The starting design is a 91-residue helical minibinder that lays its second and third helices against the strands and nearby loops of its target, a capsid protein.

Target sequence: MASNFTQFVLVDNGGTGDVTVAPSNFANGVAEWISSNSRSQAYKVTCSVRQSSAQNRKYTIKVEVPKVATQTVGGVELPVAAWRSYLNMELTIPIFATNSDCELIVKAMQGLLKDGNPIPSAIAANSGIY

Starting binder sequence: SEEEKKKKKLNKKFKKLAKKRKKAAKKVEKAGKGSKDENMKLPKELQELIDEAQDLQSNYFQLNDDEMMDAVQKVIVQLLDLFKKVVKYLQ

Predicted structure:
Amino acid sequence: MASNFTQFVLVDNGGTGDVTVAPSNFANGVAEWISSNSRSQAYKVTCSVRQSSAQNRKYTIKVEVPKVATQTVGGVELPVAAWRSYLNMELTIPIFATNSDCELIVKAMQGLLKDGNPIPSAIAANSGIY
Amino acid sequence: SEEEKKKKKLNKKFKKLAKKRKKAAKKVEKAGKGSKDENMKLPKELQELIDEAQDLQSNYFQLNDDEMMDAVQKVIVQLLDLFKKVVKYLQ
Repeated sequence: MASNFTQFVLVDNGGTGDVTVAPSNFANGVAEWISSNSRSQAYKVTCSVRQSSAQNRKYTIKVEVPKVATQTVGGVELPVAAWRSYLNMELTIPIFATNSDCELIVKAMQGLLKDGNPIPSAIAANSGIY
Repeated sequence: SEEEKKKKKLNKKFKKLAKKRKKAAKKVEKAGKGSKDENMKLPKELQELIDEAQDLQSNYFQLNDDEMMDAVQKVIVQLLDLFKKVVKYLQ
């Protein structure tokens, strides 16, 4: 059975500008992927799963998206803005859910973020829902 | 608890970062009055502090500590302001 702890394209920019994250650590039940960028400027993804109650399992998925803007002064690039955007997701699934039940949840997540749907459109426009 | 130990360690790092920012601010103030040769090391030093601060913010994020993430971001903004001053001195 092939491992699912493999690299993937986190941000698809049509090839050249893609952000690919690769396995970097898997400790204490937390899988981590990181991009090849410099240490503090790297994209980071983590995923863990635990039994959160007698009847529930909980996935915790975290994404960090770095931003650094620079200005060239005398031939030297200097940072003028630096921050990170943070995505924190939790998914709670009953322990008695079947594989088919879980596949439906994944389909719902895909639909939630599908291009043109209200939430990704609002985020991209830097707006709320109205 | 393990989470409390991790947070205590991160809080020590935050205090050290805050001190380093204050020291860097004094160096930038002197650079505005002094030698250009000493100013050549400041951009790299400030970049390293920004990197250190972003690492710290990432660690607080892993602990779901929004208040400390905000506190670290304020230090990052202060470090960026110091960068703007150094850029003016190098022009």

On binder helix 2, Asp51, Gln54 and Asp55 meet the target loop bearing Arg39 and Ser40. Further along, binder Gln57, Ser58, Phe61, Gln62 and loop residue Asn64 cover target Lys62, Glu64, Tyr86 and Asn88. Helix 3 presents mostly hydrophobic side chains to the target stretch between Val73 and Tyr86.

All structures and outcomes here are computed, and none is confirmed by experiment. Every mutation is made in the binder, on the current lead, which at first is the starting design.

## Trial 1: Glu2Tyr

What does Glu2Tyr do to the interaction with the target?

Prediction: Nothing notable; the modelled interaction holds, and the starting design stays. Glu2, on helix 1, has no stable partner, whereas tyrosine rests against target Asn28 and hydrogen-bonds to it. Meanwhile, binder Gln73 loses its hydrogen bond to the backbone of target Ala82, possibly offsetting the gain.

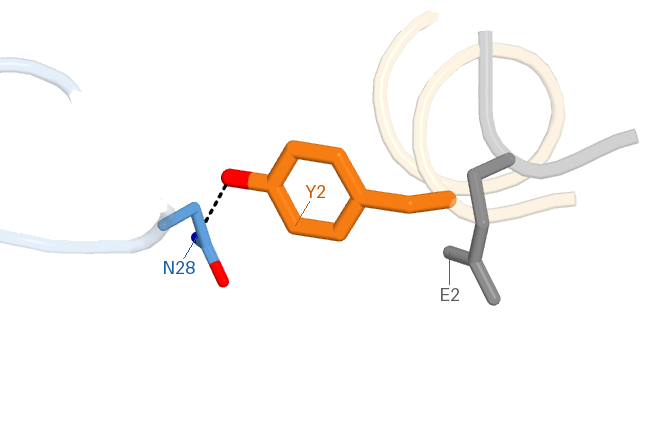
Glu2Tyr beside target Asn28, with the old side chain gray, the new one orange and the target's residues blue. The close-ups each come from a single predicted structure, whose polar contacts are dashed; the text goes by what most predictions agree on, which may be fewer bonds.

## Trial 2: Asp55Glu

How would binding shift if the binder took on Asp55Glu?

Prediction: It would probably not shift, so the mutation is set aside. Either acid forms a salt bridge from helix 2 to target Arg39. Helix 3 loses contacts with target Ala81 and Ala82 at no evident cost.

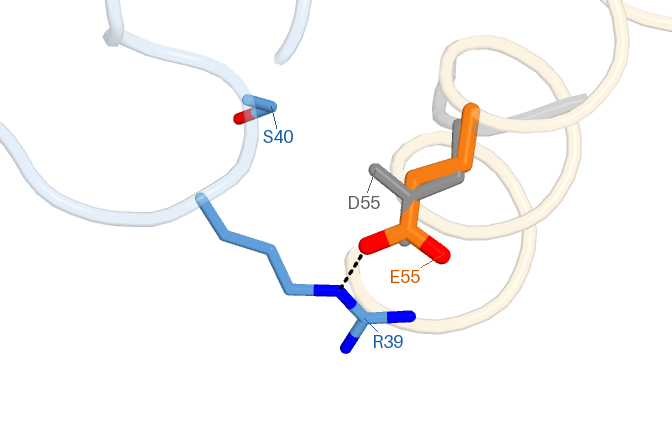
Asp55Glu with target Arg39 and Ser40.

## Trial 3: Gln54Phe

Is the Gln54Phe variant predicted to be the better binder here?

Prediction: Yes, predicted better, and it becomes the current lead. Glutamine on helix 2 touches only target Ser40, while phenylalanine also reaches Ala82, Trp83 and Arg84. The broad ring probably buries surface that glutamine leaves open. Binder Gln91 also gains a hydrogen bond to the backbone of target Val73.

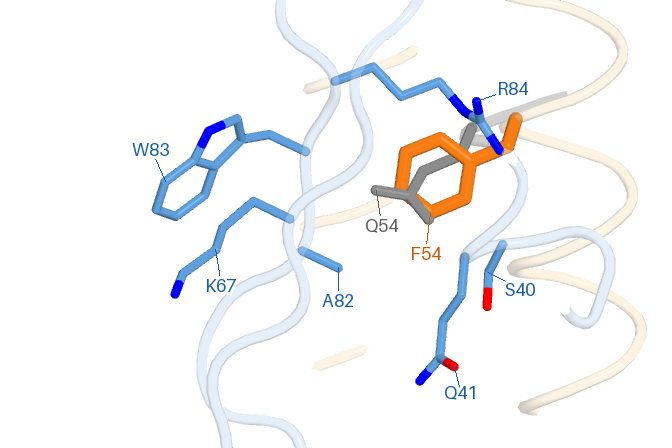
Gln54Phe among target Ser40, Ala82, Trp83 and Arg84.

## Trial 4: Gln47Lys

What does Gln47Lys do to the interaction?

Prediction: The computed interaction is much the same, and the current lead stays. Gln47, on helix 2, only grazes target Ser40, and lysine finds no lasting partner. Binder Val87 loses contact with target Val76, and binder Gln91 its new hydrogen bond, without apparent penalty.

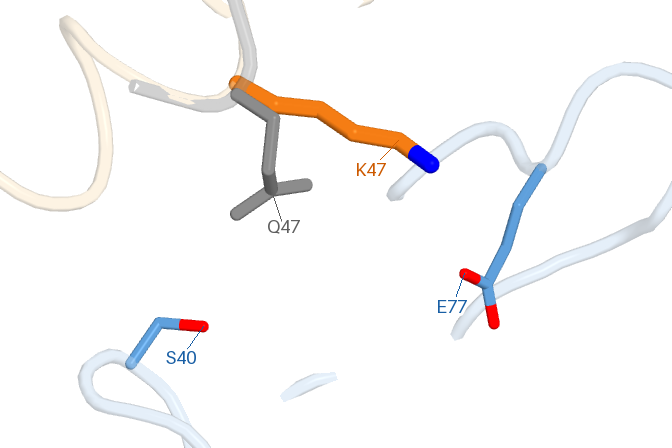
Gln47Lys near target Ser40 and Glu77.

## Trial 5: Lys7Arg

How would binding respond to Lys7Arg?

Prediction: No real change is expected, and lysine is retained. Neither basic side chain engages the target from this helix 1 site. A salt bridge appears between binder Asp51 and target Arg39 but brings no clear benefit.

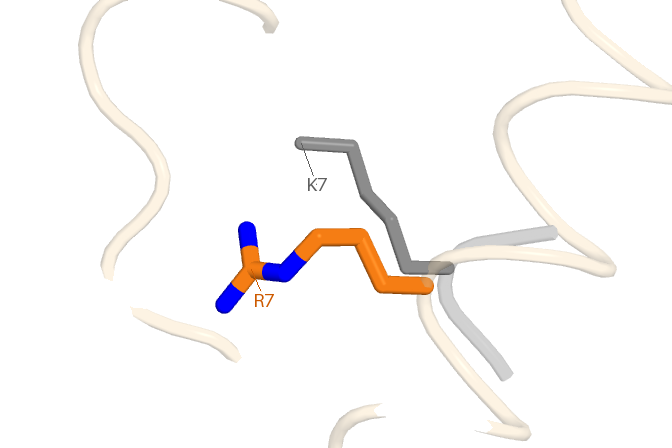
Lys7Arg, with no target residue close enough to draw.

## Trial 6: Pro43Val

Is the Pro43Val variant predicted to bind better than the current lead?

Prediction: Yes, predicted far better, and the mutation is carried forward. Proline on helix 2 makes no persistent contact, and valine merely brushes target Val73, too little to explain the gain. Elsewhere, binder Met40 settles on that same Val73, and binder Asp51 gains a salt bridge to target Arg39 and a hydrogen bond to Ser40. Helix 3 gives up some contacts through Gln73 and Leu80. Proline lacks a backbone amide hydrogen and restricts helix geometry, so replacing it may let helix 2 seat better.

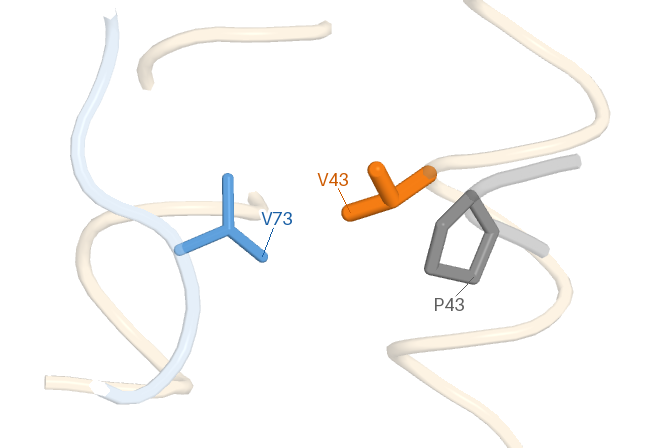
Pro43Val next to target Val73.

## Trial 7: Phe61Tyr

What does Phe61Tyr do to the interaction with the target?

Prediction: It greatly loosens the modelled interaction and is rejected. Phe61, on helix 2, lies against target Lys62, Glu64, Tyr86 and Asn88. Tyrosine adds a hydrogen bond to the backbone of target Leu87 but leaves Asn88, while binder Glu48 and Asp51 lose their salt bridges to target Arg39. Making room for the hydroxyl may displace the helix.

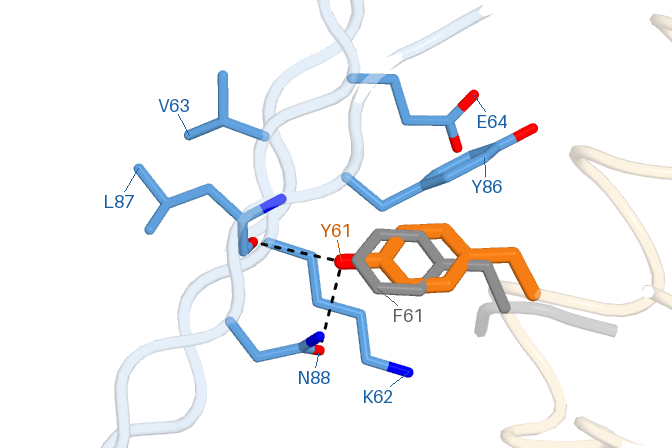
Phe61Tyr among target Lys62, Glu64, Tyr86, Leu87 and Asn88.

## Trial 8: Phe54Asp and Asp55Ile

How would binding shift if the binder took on Phe54Asp and Asp55Ile together?

Prediction: It is expected to weaken sharply, so neither is kept. Asp54 forms a salt bridge with target Arg84 but lacks the ring's contact with Trp83. Ile55 leans on target Arg39 and Ser40 without a charge to pair, and binder Glu48 and Asp51 also lose their bridges to that arginine. Either mutation could be responsible.

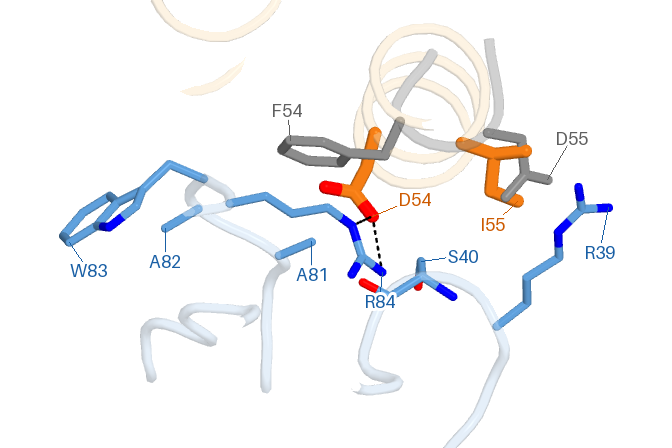
Phe54Asp and Asp55Ile with target Arg39, Ser40, Trp83 and Arg84.

## Trial 9: Glu3Asp

Is the Glu3Asp variant predicted to be the better binder?

Prediction: No, predicted comparable, and the current lead stands. Shortening this helix 1 side chain preserves its charge, and neither version holds a contact with the target.

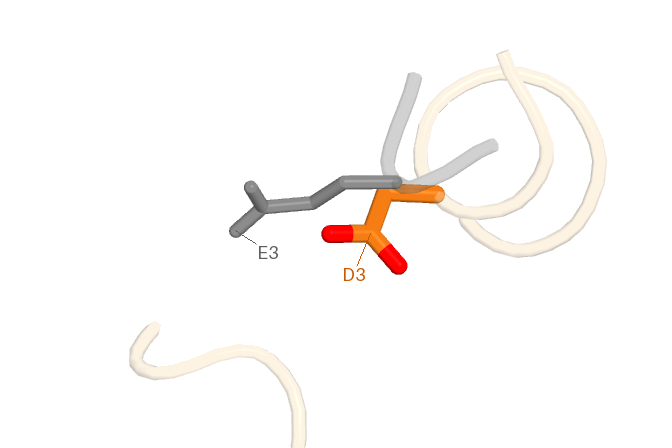
Glu3Asp, with no target residue near enough to show.

## Trial 10: Gln91Asn

What does Gln91Asn do to the interaction?

Prediction: It tightens the computed interaction and joins the current lead. At the binder's C-terminus, glutamine only skims target Thr72, whereas asparagine hydrogen-bonds to the backbone of target Thr72 and Gly74. The shorter residue seems better spaced for this stretch of backbone.

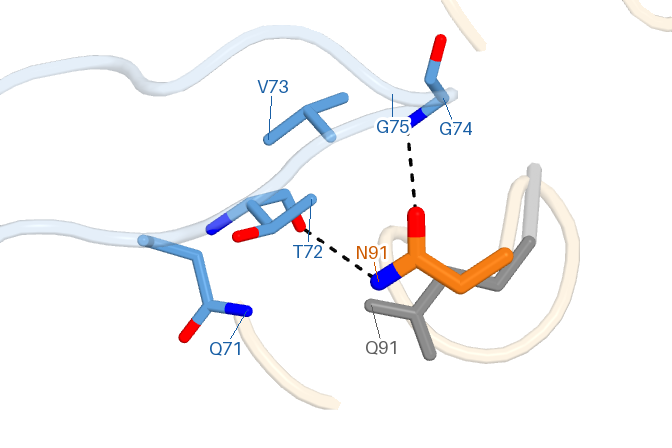
Gln91Asn alongside target Thr72, Val73 and Gly74.

## Trial 11: Glu48Asp and Leu80Phe

How would binding change with both Glu48Asp and Leu80Phe?

Prediction: It is expected to weaken, and both are dropped. On helix 2, Asp48 loses glutamate's salt bridge to target Arg39, perhaps for lack of reach. On helix 3, Phe80 touches target Ala82 just as leucine does. Binder Asp51 also parts from target Arg39, and binder Asn64 loses its hydrogen bond to target Asn88. The mutations' effects cannot be separated.

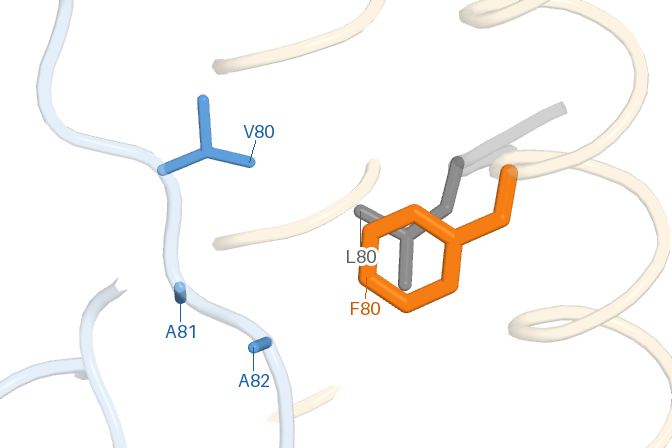
Leu80Phe with target Val80, Ala81 and Ala82.

## Trial 12: Glu2Tyr

Is Glu2Tyr predicted to give a better binder when made on the current lead?

Prediction: No, predicted comparable again, so glutamate stays. Tyrosine once more gives an unengaged position packing and a hydrogen bond with target Asn28. This time nothing is lost elsewhere, suggesting that the contact itself is worth little.

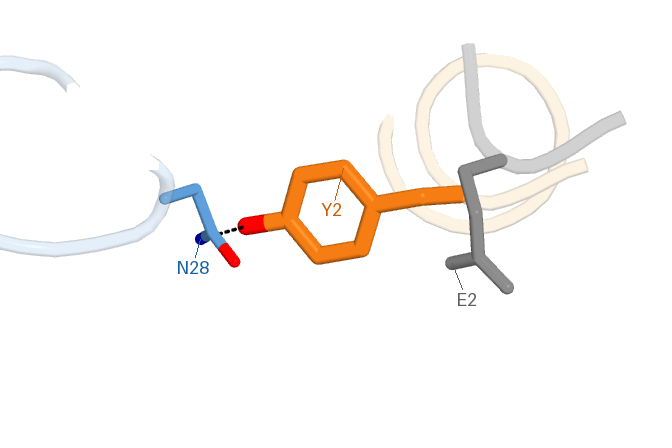
Glu2Tyr next to target Asn28.

## Trial 13: Asn64Asp

What does Asn64Asp do to the interaction with the target?

Prediction: Nothing notable; the modelled interaction holds, and asparagine remains. From the loop between helices 2 and 3, Asn64 hydrogen-bonds to target Lys62 and Asn88. Aspartate keeps the Asn88 bond and forms a salt bridge with the lysine. The cost of stripping water from a charge may cancel that advantage.

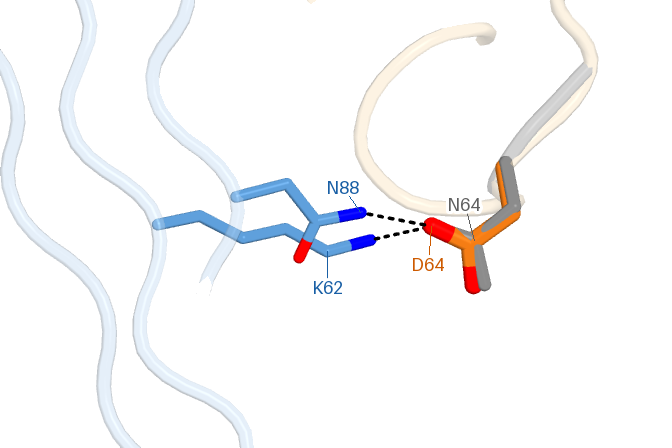
Asn64Asp with target Lys62 and Asn88.

## Trial 14: Glu48Gln and Phe61Leu

How would binding shift if the binder took on Glu48Gln and Phe61Leu?

Prediction: A large weakening is predicted, and the pair is discarded. Neutral Gln48 loses the salt bridge to target Arg39, and binder Asp51 lets go of that arginine too. Leu61 keeps most of the ring's partners but, like tyrosine, misses target Asn88. Lost charge and poorer fit are both plausible causes.

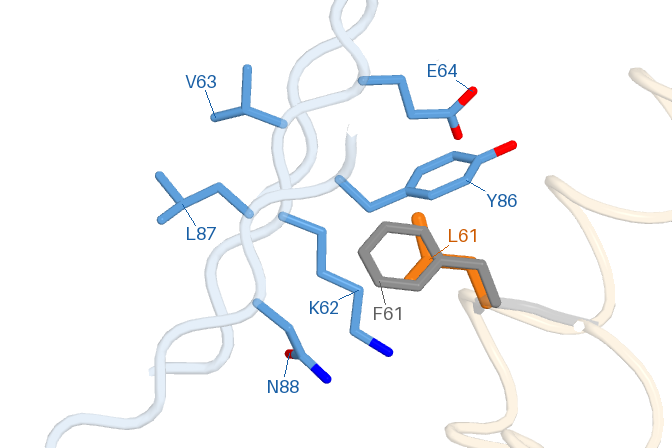
Phe61Leu among target Lys62, Glu64, Tyr86 and Asn88.

## Trial 15: Gln57Trp and Val87Asp

Is the variant with Gln57Trp and Val87Asp predicted to be the better binder?

Prediction: No, predicted far worse, so the current lead stays. On helix 2, Trp57 spreads over target Glu64, Arg84 and Tyr86 but forfeits glutamine's hydrogen bond to Tyr86. On helix 3, Val87 contacts target Gln71 and Val73, whereas aspartate puts a charge against the target's hydrophobic Val73 and Leu78. Either change could hurt, and the bridge from binder Asp51 to target Arg39 also disappears.

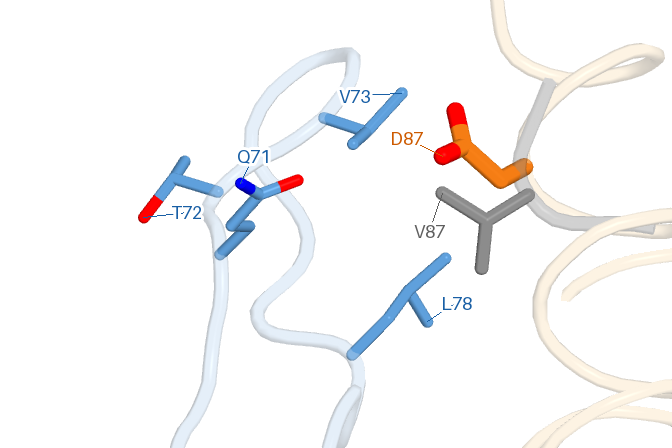
Val87Asp near target Gln71, Val73 and Leu78.

## Trial 16: Asp51Pro

What does Asp51Pro do to the interaction?

Prediction: It severely loosens the computed interaction and is not kept. Proline still touches target Arg39 but loses aspartate's salt bridge to it and hydrogen bond to Ser40. Binder Glu48 loses its bridge as well. Besides removing a charge, proline probably distorts helix 2.

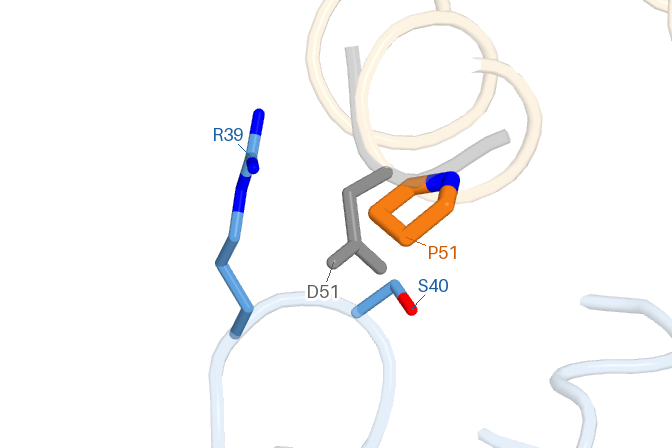
Asp51Pro with target Arg39 and Ser40.

## Trial 17: Phe54Thr

How would binding respond to Phe54Thr?

Prediction: It is expected to weaken greatly, so phenylalanine stays. The ring spans target Ser40, Ala81, Trp83 and Arg84, while threonine reaches only Arg84. Binder Glu48 and Asp51 again lose their bridges to target Arg39. As with glutamine and aspartate here, a polar side chain seems a poor substitute for a broad hydrophobic one.

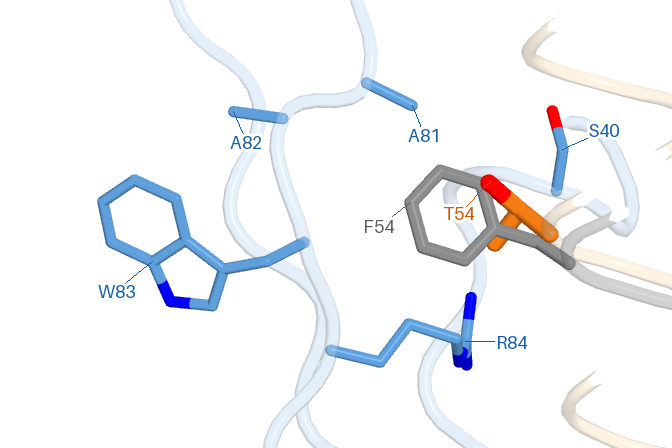
Phe54Thr among target Ser40, Ala81, Trp83 and Arg84.

## Trial 18: Asp55Glu and Val87Ala

Is the variant with Asp55Glu and Val87Ala predicted to be the better binder here?

Prediction: Yes, predicted better, and both are adopted. Glu55 preserves the salt bridge to target Arg39, while Ala87 keeps valine's contact with target Gln71 but not Val73. These contacts do not explain the gain. Asp55Glu alone is neutral in trial 2, which hints at a role for alanine, but that comparison uses a different background.

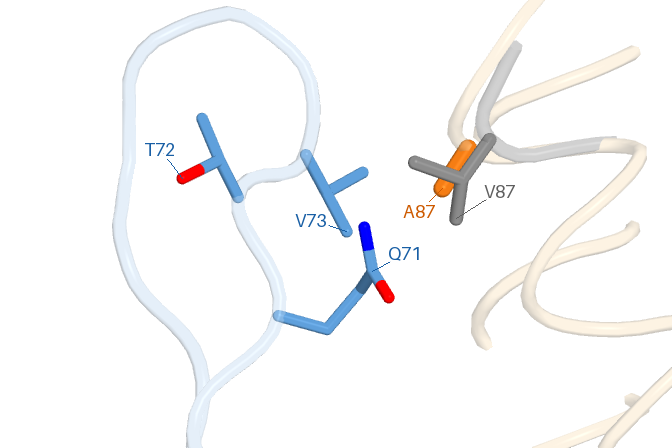
Val87Ala beside target Gln71, Thr72 and Val73.

## The resulting design and what the target favors

The best design overall combines Pro43Val, Gln54Phe, Asp55Glu, Val87Ala and Gln91Asn. It is predicted to bind far better than the start, with a confidently modelled interface.

Final binder sequence: SEEEKKKKKLNKKFKKLAKKRKKAAKKVEKAGKGSKDENMKLVKELQELIDEAFELQSNYFQLNDDEMMDAVQKVIVQLLDLFKKVAKYLN

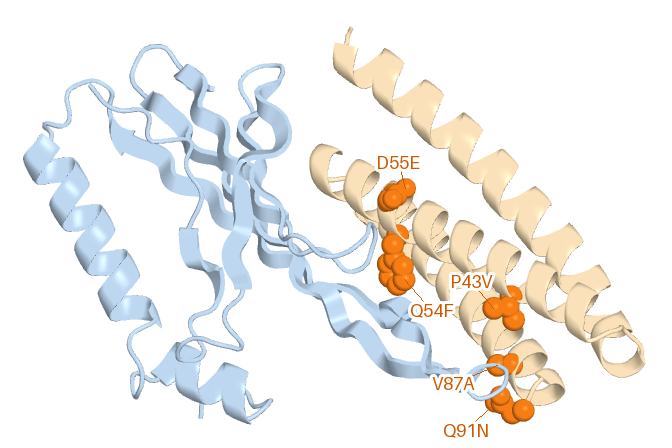
The whole final complex, with the target pale blue, the binder pale orange and the side chains that differ from the start as orange spheres.

The predictions favor an interface carried mainly by binder helix 2, with phenylalanine at 54 against target Ser40, Ala81, Trp83 and Arg84, and phenylalanine at 61 across target Lys62, Glu64, Tyr86 and Asn88. They also favor acids at binder positions 48, 51 and 55 around target Arg39. Every variant predicted to bind worse loses the bridge from position 51, although gaining it in trial 5 is not enough to help. Binder Gln57 and Asn64 supply hydrogen bonds to the target's strands, and aspartate serves comparably at 64.

Near target Val73, the predictions prefer valine over proline at binder position 43, a short amide at 91 and, less certainly, a small nonpolar residue at 87. They argue against proline at 43 or 51, a small polar residue at 54 and tyrosine at 61. Removing the charge at 48 or 55 is suspect, as are Asp48, Trp57, Leu61, Phe80 and Asp87 in the binder, though these changes are tested only in pairs. The mutations tried on helix 1 make little predicted difference, even when they add a contact.